# Editing a nanobody against a Burkholderia DUF2622 protein

The surface covered by this nanobody took in the end of a helix, the loop after it, nearby strands and the target's N-terminus, with charged side chains lying among nonpolar ones. The target was a DUF2622 domain-containing protein from Burkholderia, possibly a single domain of it.

Target sequence: MAKFTTRVVLHGVEESDTETYDKLHEAMEKAGFLRKIFGSDDKWYDLPPAEYNLDADLTCAAVRDKARAAANSVWKDNGVLTTEGVRQWIGLKPAK

Starting nanobody: EVQLVESGGGLVQAGGSLRLSCVASGITSGLNNMAWYRQPPGNERDWVATIRPYTIRYADSVKGRFTVSRDNAKNTLYLQMNSLEPEDTATYYCWDISRDIWGQGTLVTVSS

Backbone model:
Amino acid sequence: MAKFTTRVVLHGVEESDTETYDKLHEAMEKAGFLRKIFGSDDKWYDLPPAEYNLDADLTCAAVRDKARAAANSVWKDNGVLTTEGVRQWIGLKPAK
Amino acid sequence: EVQLVESGGGLVQAGGSLRLSCVASGITSGLNNMAWYRQPPGNERDWVATIRPYTIRYADSVKGRFTVSRDNAKNTLYLQMNSLEPEDTATYYCWDISRDIWGQGTLVTVSS
């Protein structure tokens, strides 16, 4: 099963617009994306804002398109970048 | 080609219990990222529960009454529904999040 990281930007939406970004997060979760990532230490960590994690048996393009559809339901002028691969991190906060 | 088939729906009186099953065929790596959704008659599809390798989440409306579990040896996802209410009447669907595949649904009707 492949590992995907997806980043979404809402063009023209200020980062302080928490209401619009909360709607994005809800739409992305309904599409199966997580805002957290599981580490080799058996703990969950919160991803940076508007970054999403998905393990899937899908193509990278299919994962991108799922994210695009979710973002479109909130704000049509969005950008989506999906990357397949392993992730490494330091300094992320443990998720609850 | 992975397929999901729900079963266990039916007519039950309020206060009763049902266990739904979702059997997957054509898979080789288990049911790691799964969800239950339901669609009440004439309404939108609502989230019920999600099960992932190390976390399980429930909608507030079902917490304490519904329990999701899985048996990867049988490629089966379960939804145990207790203390059923008329508002739980819906078609219940399982969703394989990782494969983006839905079952056809099983109807649960809760009578007063």

All structures and changes in binding came from a prediction model's assessment of each interface, not from experiment. Residues were numbered sequentially along each chain, without an antibody numbering scheme. Each candidate was made from the best design so far, called the template, and compared with it.

## 1. R52G, T55N, I56T and S98R

In CDR2, R52 hydrogen-bonded to the target's G32 backbone and lay against its L34, T55 grazed target W44, and I56 had no steady partner. In CDR3, S98 touched target M1 and hydrogen-bonded to the backbones of target D55 and D57. Together, the edits were predicted to be harmful. No reliable binding pose emerged, and no single edit could be blamed.

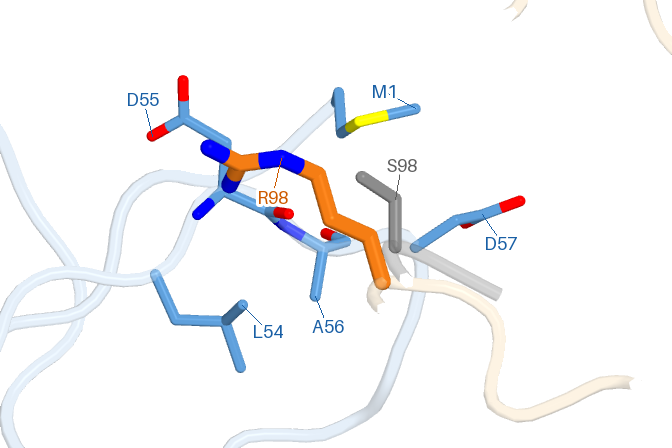
S98R near target M1, D55 and D57, with the old side chain gray, the new one orange and target residues blue. Dashes in these pictures mark polar contacts in a single prediction; a bond that most other predictions lack is treated as absent in the text.

## 2. S98Y

The small serine beside target M1, D55 and D57 became tyrosine. The calculation disfavored this candidate and could not place it with confidence. A bulky ring probably could not reproduce serine's short hydrogen bond to the target's D55 backbone.

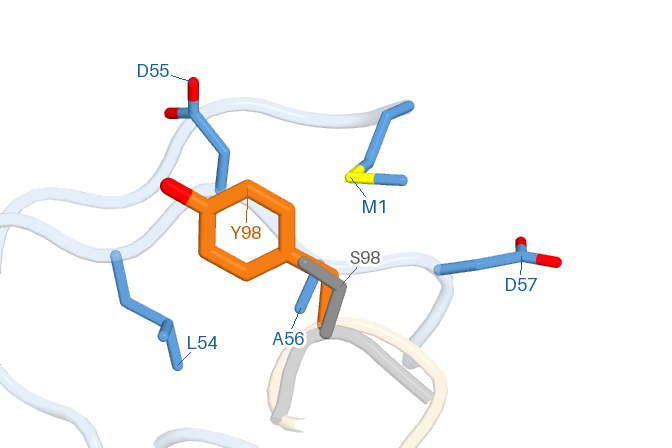
S98Y with target M1, D55 and D57.

## 3. S98I

Here the same hydrogen-bonding serine gave way to branched, nonpolar isoleucine. The edit was predicted to impair binding, and the pose became uncertain. Losing the hydroxyl may have left the target's D55 backbone without a partner.

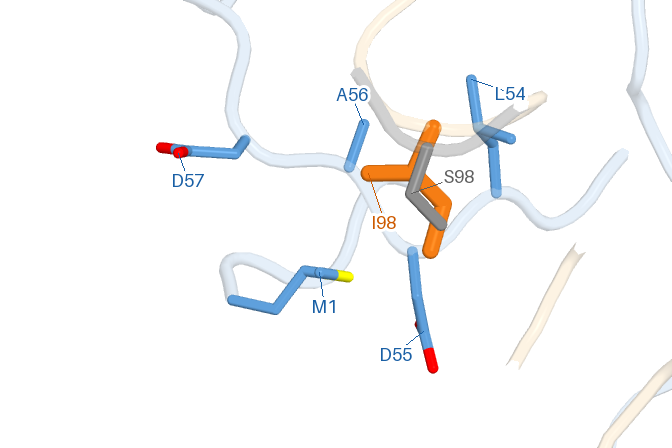
S98I beside target M1, D55 and D57.

## 4. W95H

W95 in CDR3 rested on target A31 and G32, where the helix ended. Histidine was computed to be unfavorable, with no dependable pose. Its smaller, more polar ring may have covered this nonpolar spot poorly.

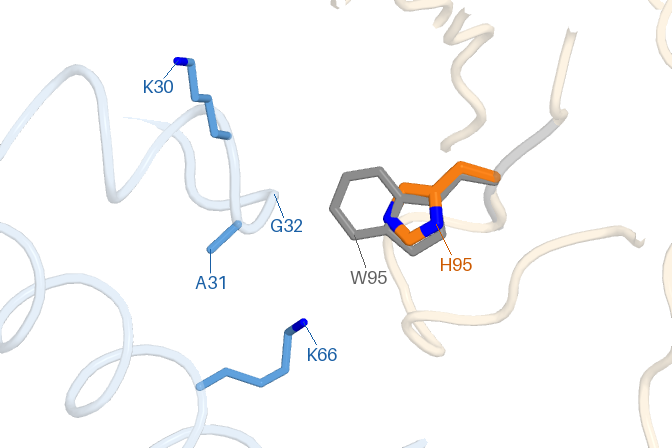
W95H near target A31, G32 and K66.

## 5. S98K

Lysine replaced the serine bonded to the backbones of target D55 and D57. This was predicted to be damaging, and no convincing complex formed. Despite the acidic neighbors, a positive charge apparently did not compensate for serine's fit in this template.

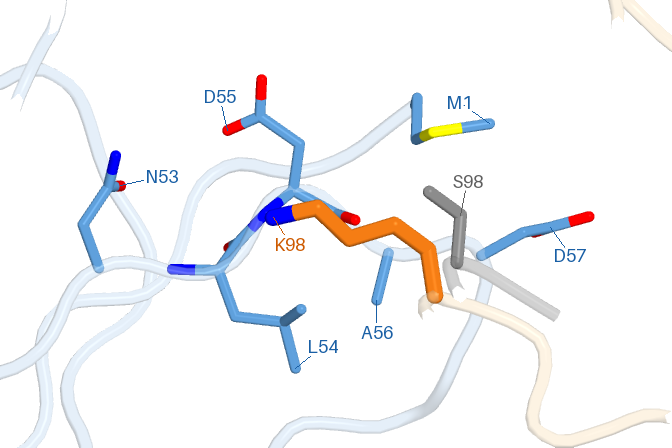
S98K with target M1, D55 and D57.

## 6. R99N

R99 in CDR3 only brushed target M1, D57 and L58. Asparagine was disfavored by the calculation, leaving the pose unresolved. Such light contacts explained little, although arginine's charge may have complemented target D57.

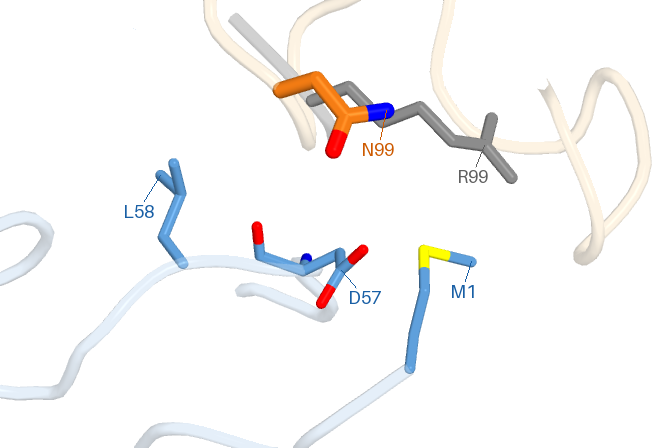
R99N beside target M1, D57 and L58.

## 7. R52K, Y54D, T55R and D100I

R52 met target G32 and L34, Y54 lay against target F38, and T55 grazed target W44. D100 in CDR3 touched target L58 and formed a salt bridge with target K66. The combination was predicted to impair binding and gave no trustworthy pose. Removing the aromatic ring or the salt bridge could each have contributed.

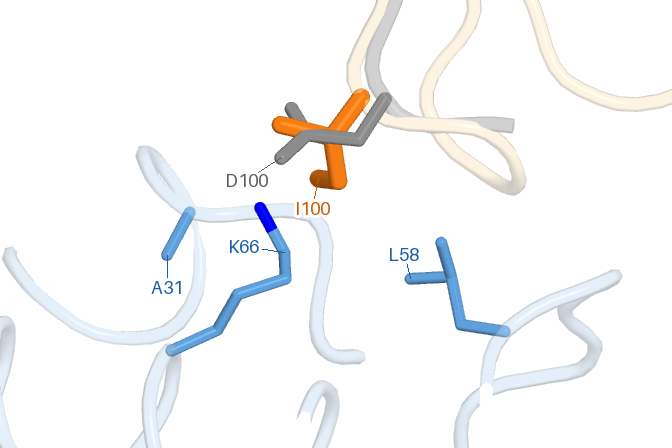
D100I near target A31, L58 and K66.

## 8. N33R

N33 in CDR1 made only glancing contact with target D55. Arginine was predicted to be harmful, and the nanobody had no settled placement. The long side chain may have crowded the interface, though the contacts did not establish this.

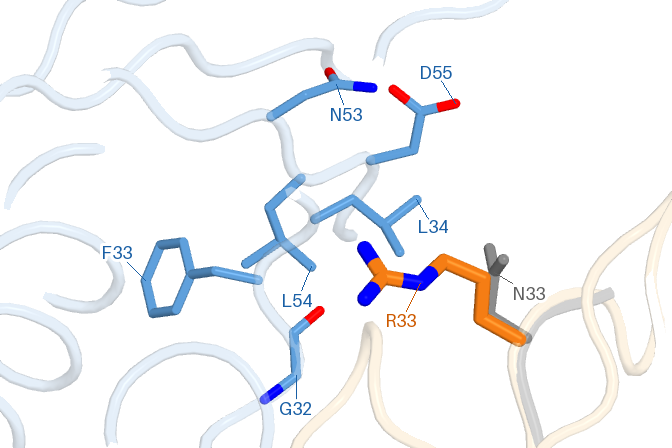
N33R with target G32, L34 and D55.

## 9. I97S

I97 in CDR3 sat against target G32. The change to serine was computed to be unfavorable, with no credible pose. Glycine leaves its backbone exposed to close packing, which a small polar side chain probably could not supply.

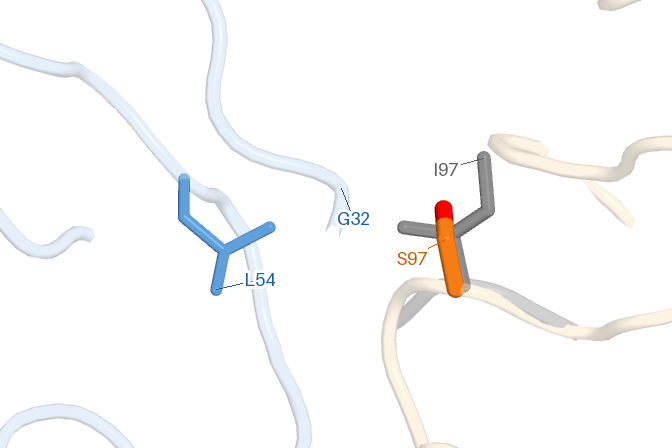
I97S beside target G32 and L54.

## 10. S29I

S29 in CDR1 lightly touched target M1. The calculation disfavored isoleucine and found no reliable pose. So marginal a contact did not account for the result, and the starting design remained the template.

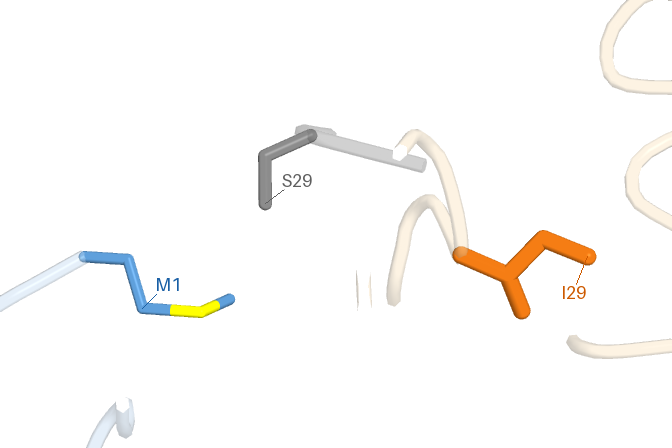
S29I near target M1.

## 11. Y54H

Y54 in CDR2 leaned on target F38. Histidine was predicted to improve binding, and this candidate became the template. H54 kept the contact with target F38 and added one with target W44, suggesting that the smaller ring fitted better against this aromatic pair.

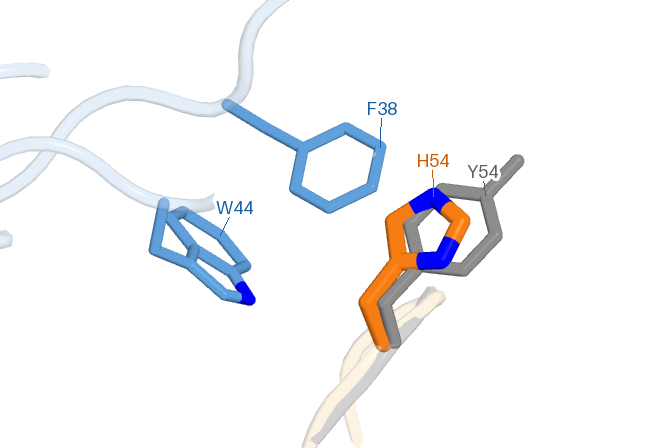
Y54H with target F38 and W44.

## 12. S29G, N32K, H54Y and I56T

H54 lay against target F38 and W44, while the binder's S29, N32 and I56 had no steady target contacts. The set was predicted to be strongly damaging, and the pose was lost. Restoring tyrosine undid the previous gain, but Y54 had supported a pose in the starting design, so the other edits probably contributed.

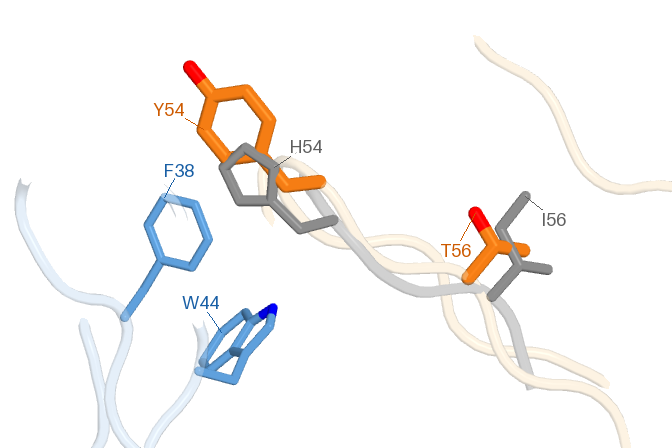
H54Y and I56T, shown with target F38 and W44.

## 13. R52I

R52 still hydrogen-bonded to the target's G32 backbone and rested on its L34. Isoleucine was computed to be highly unfavorable, yielding no dependable complex. Its side chain cannot donate a hydrogen bond, and this template may have relied on that anchor.

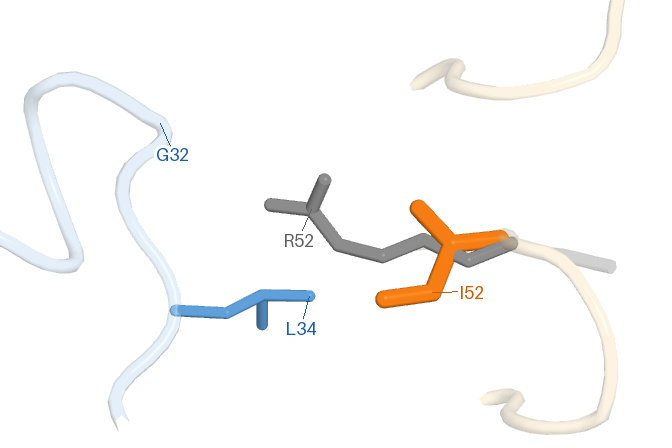
R52I beside target G32 and L34.

## 14. R99I

R99 now skimmed only target D57 and L58. The calculation strongly disfavored isoleucine and left the placement uncertain. As with asparagine, the loss of positive charge was a possible cause, but the sparse contacts could not confirm it.

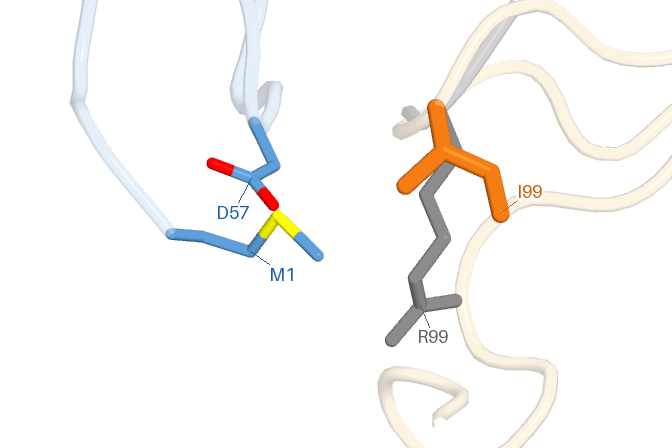
R99I near target M1 and D57.

## 15. W95Y

Tyrosine replaced the tryptophan covering target A31 and G32. This was predicted to be very harmful, with no convincing pose. Like histidine, tyrosine offered a smaller ring with a polar group, which may have suited that patch poorly.

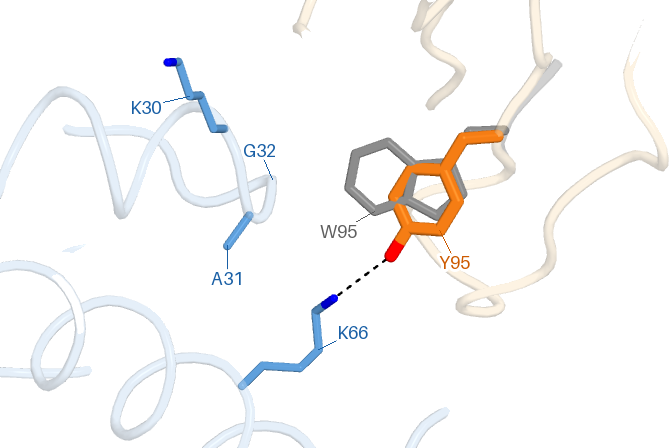
W95Y with target A31, G32 and K66.

## 16. N33D, H54N, I97M and R99Y

N33 had no steady partner, H54 met target F38 and W44, I97 met target G32, and R99 brushed target D57 and L58. These edits were predicted to impair binding severely, and no reliable pose remained. Losing the ring at 54 or the charge at 99 may have mattered, but their effects could not be separated.

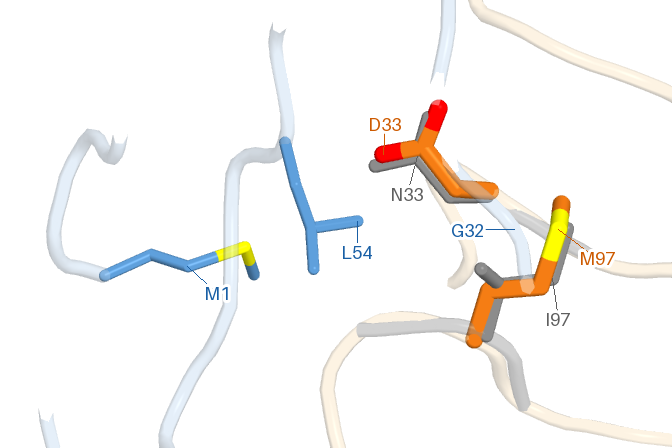
I97M and N33D, shown with target M1, G32 and L54.

## 17. H54F, R57L, W95F and S98R

H54 touched target F38 and W44, and R57 in CDR2 formed a salt bridge with target E29. W95 covered target A31 and G32, while S98 met target M1, D55 and D57. The combination was predicted to be advantageous, and all four edits passed into the template.

The pose shifted. F54 lay against target W44, L57 rested on target E29, and F95 only grazed target K66. R98 gave up the hydrogen bond to target D55 but stretched along target M1, D55 and A56, keeping the backbone bond to target D57. The binder's framework W47 and CDR2 T50 now met target K30, with T50 also hydrogen-bonding to its backbone.

S98R had been part of the disfavored first candidate, and other replacements at 95 and 98 had fared poorly alone. The new pose may have made room for a long side chain at 98 and reduced the need for tryptophan at 95. No edit could be credited individually.

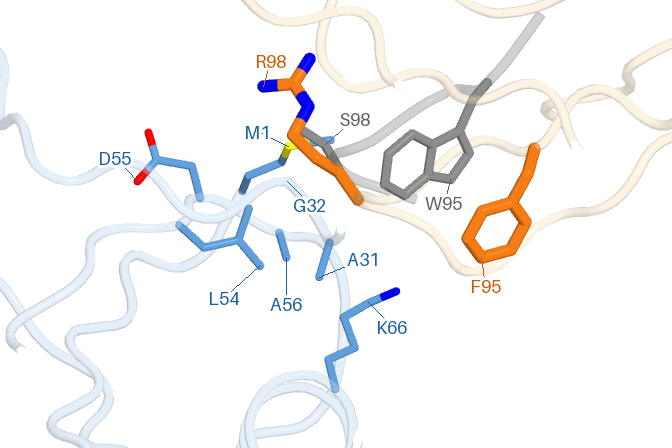
S98R and W95F, shown with target M1, A31, G32, D55, A56 and K66.

## 18. N33H

In the shifted pose, N33 just reached target G32. Histidine was favored by the calculation and was carried forward. H33 had no steady target contact, and the binder's I97 lost its contact with target A31, so the contacts did not explain the gain.

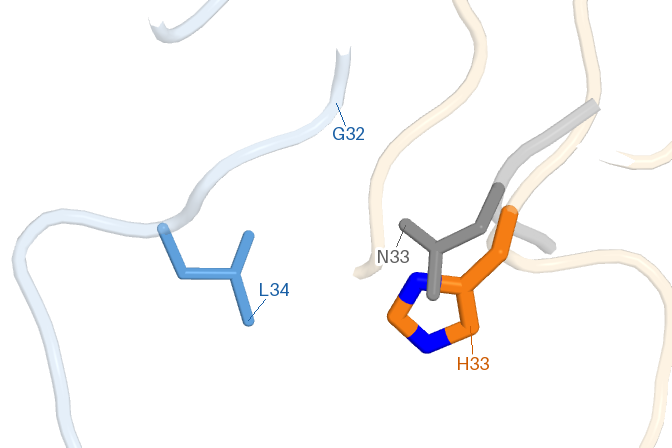
N33H near target G32 and L34.

## 19. R52I

By now R52 lay against target E29 and L34 and formed a salt bridge with that glutamate. Isoleucine was predicted to be helpful and was kept. I52 nestled against target E29, G32 and L34. The binder's L57 also gained contact with target K30, I97 regained target A31, and R98 reached target L54.

The same edit had been strongly disfavored in candidate 13, when arginine bonded to the target's G32 backbone. With that bond gone and T50 anchoring the target's K30 backbone, a compact nonpolar side chain probably allowed closer packing.

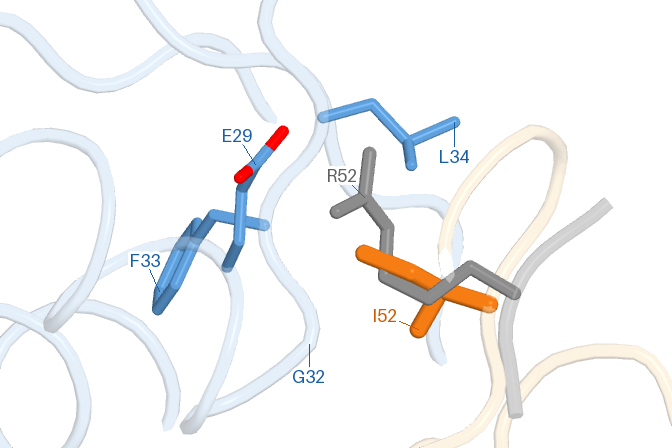
R52I with target E29, G32 and L34.

## What the predictions favored at this surface

Candidate 19 was the best design overall, carrying N33H, R52I, Y54F, R57L, W95F and S98R. It had a confidently modelled interface and was predicted to bind far better than the starting nanobody.

Final nanobody: EVQLVESGGGLVQAGGSLRLSCVASGITSGLNHMAWYRQPPGNERDWVATIIPFTILYADSVKGRFTVSRDNAKNTLYLQMNSLEPEDTATYYCFDIRRDIWGQGTLVTVSS

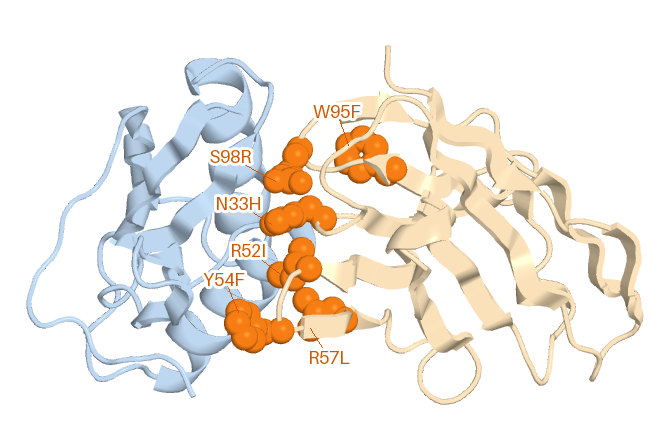
The final complex, with the target pale blue, the nanobody pale orange and side chains that differ from the start as orange spheres.

Along the target's E29 to L34 stretch, the predictions favored largely nonpolar cover from the binder's W47, I52, P53, L57 and I97, with T50 hydrogen-bonding to the target's K30 backbone. A salt bridge to target E29 was dispensable in the final pose. Binder position 54 suited a ring, with phenylalanine ending up against target K36 and W44.

In CDR3, the favored arrangement placed a long R98 along target M1 and L54 to A56, with backbone hydrogen bonds from R98 to target D57 and from I97 to target K66. R99 touched target M1, and acidic D100 lay on target L58 and paired with target K66, although D100 was never edited alone.

The predictions argued against serine at binder position 97, neutral replacements for R99, polar rings at 95, arginine at 33 and isoleucine at 29, all tested before the pose shifted. Isoleucine at 52 and a large side chain at 98 were favored only in the shifted pose, so neither should be transferred without the surrounding edits.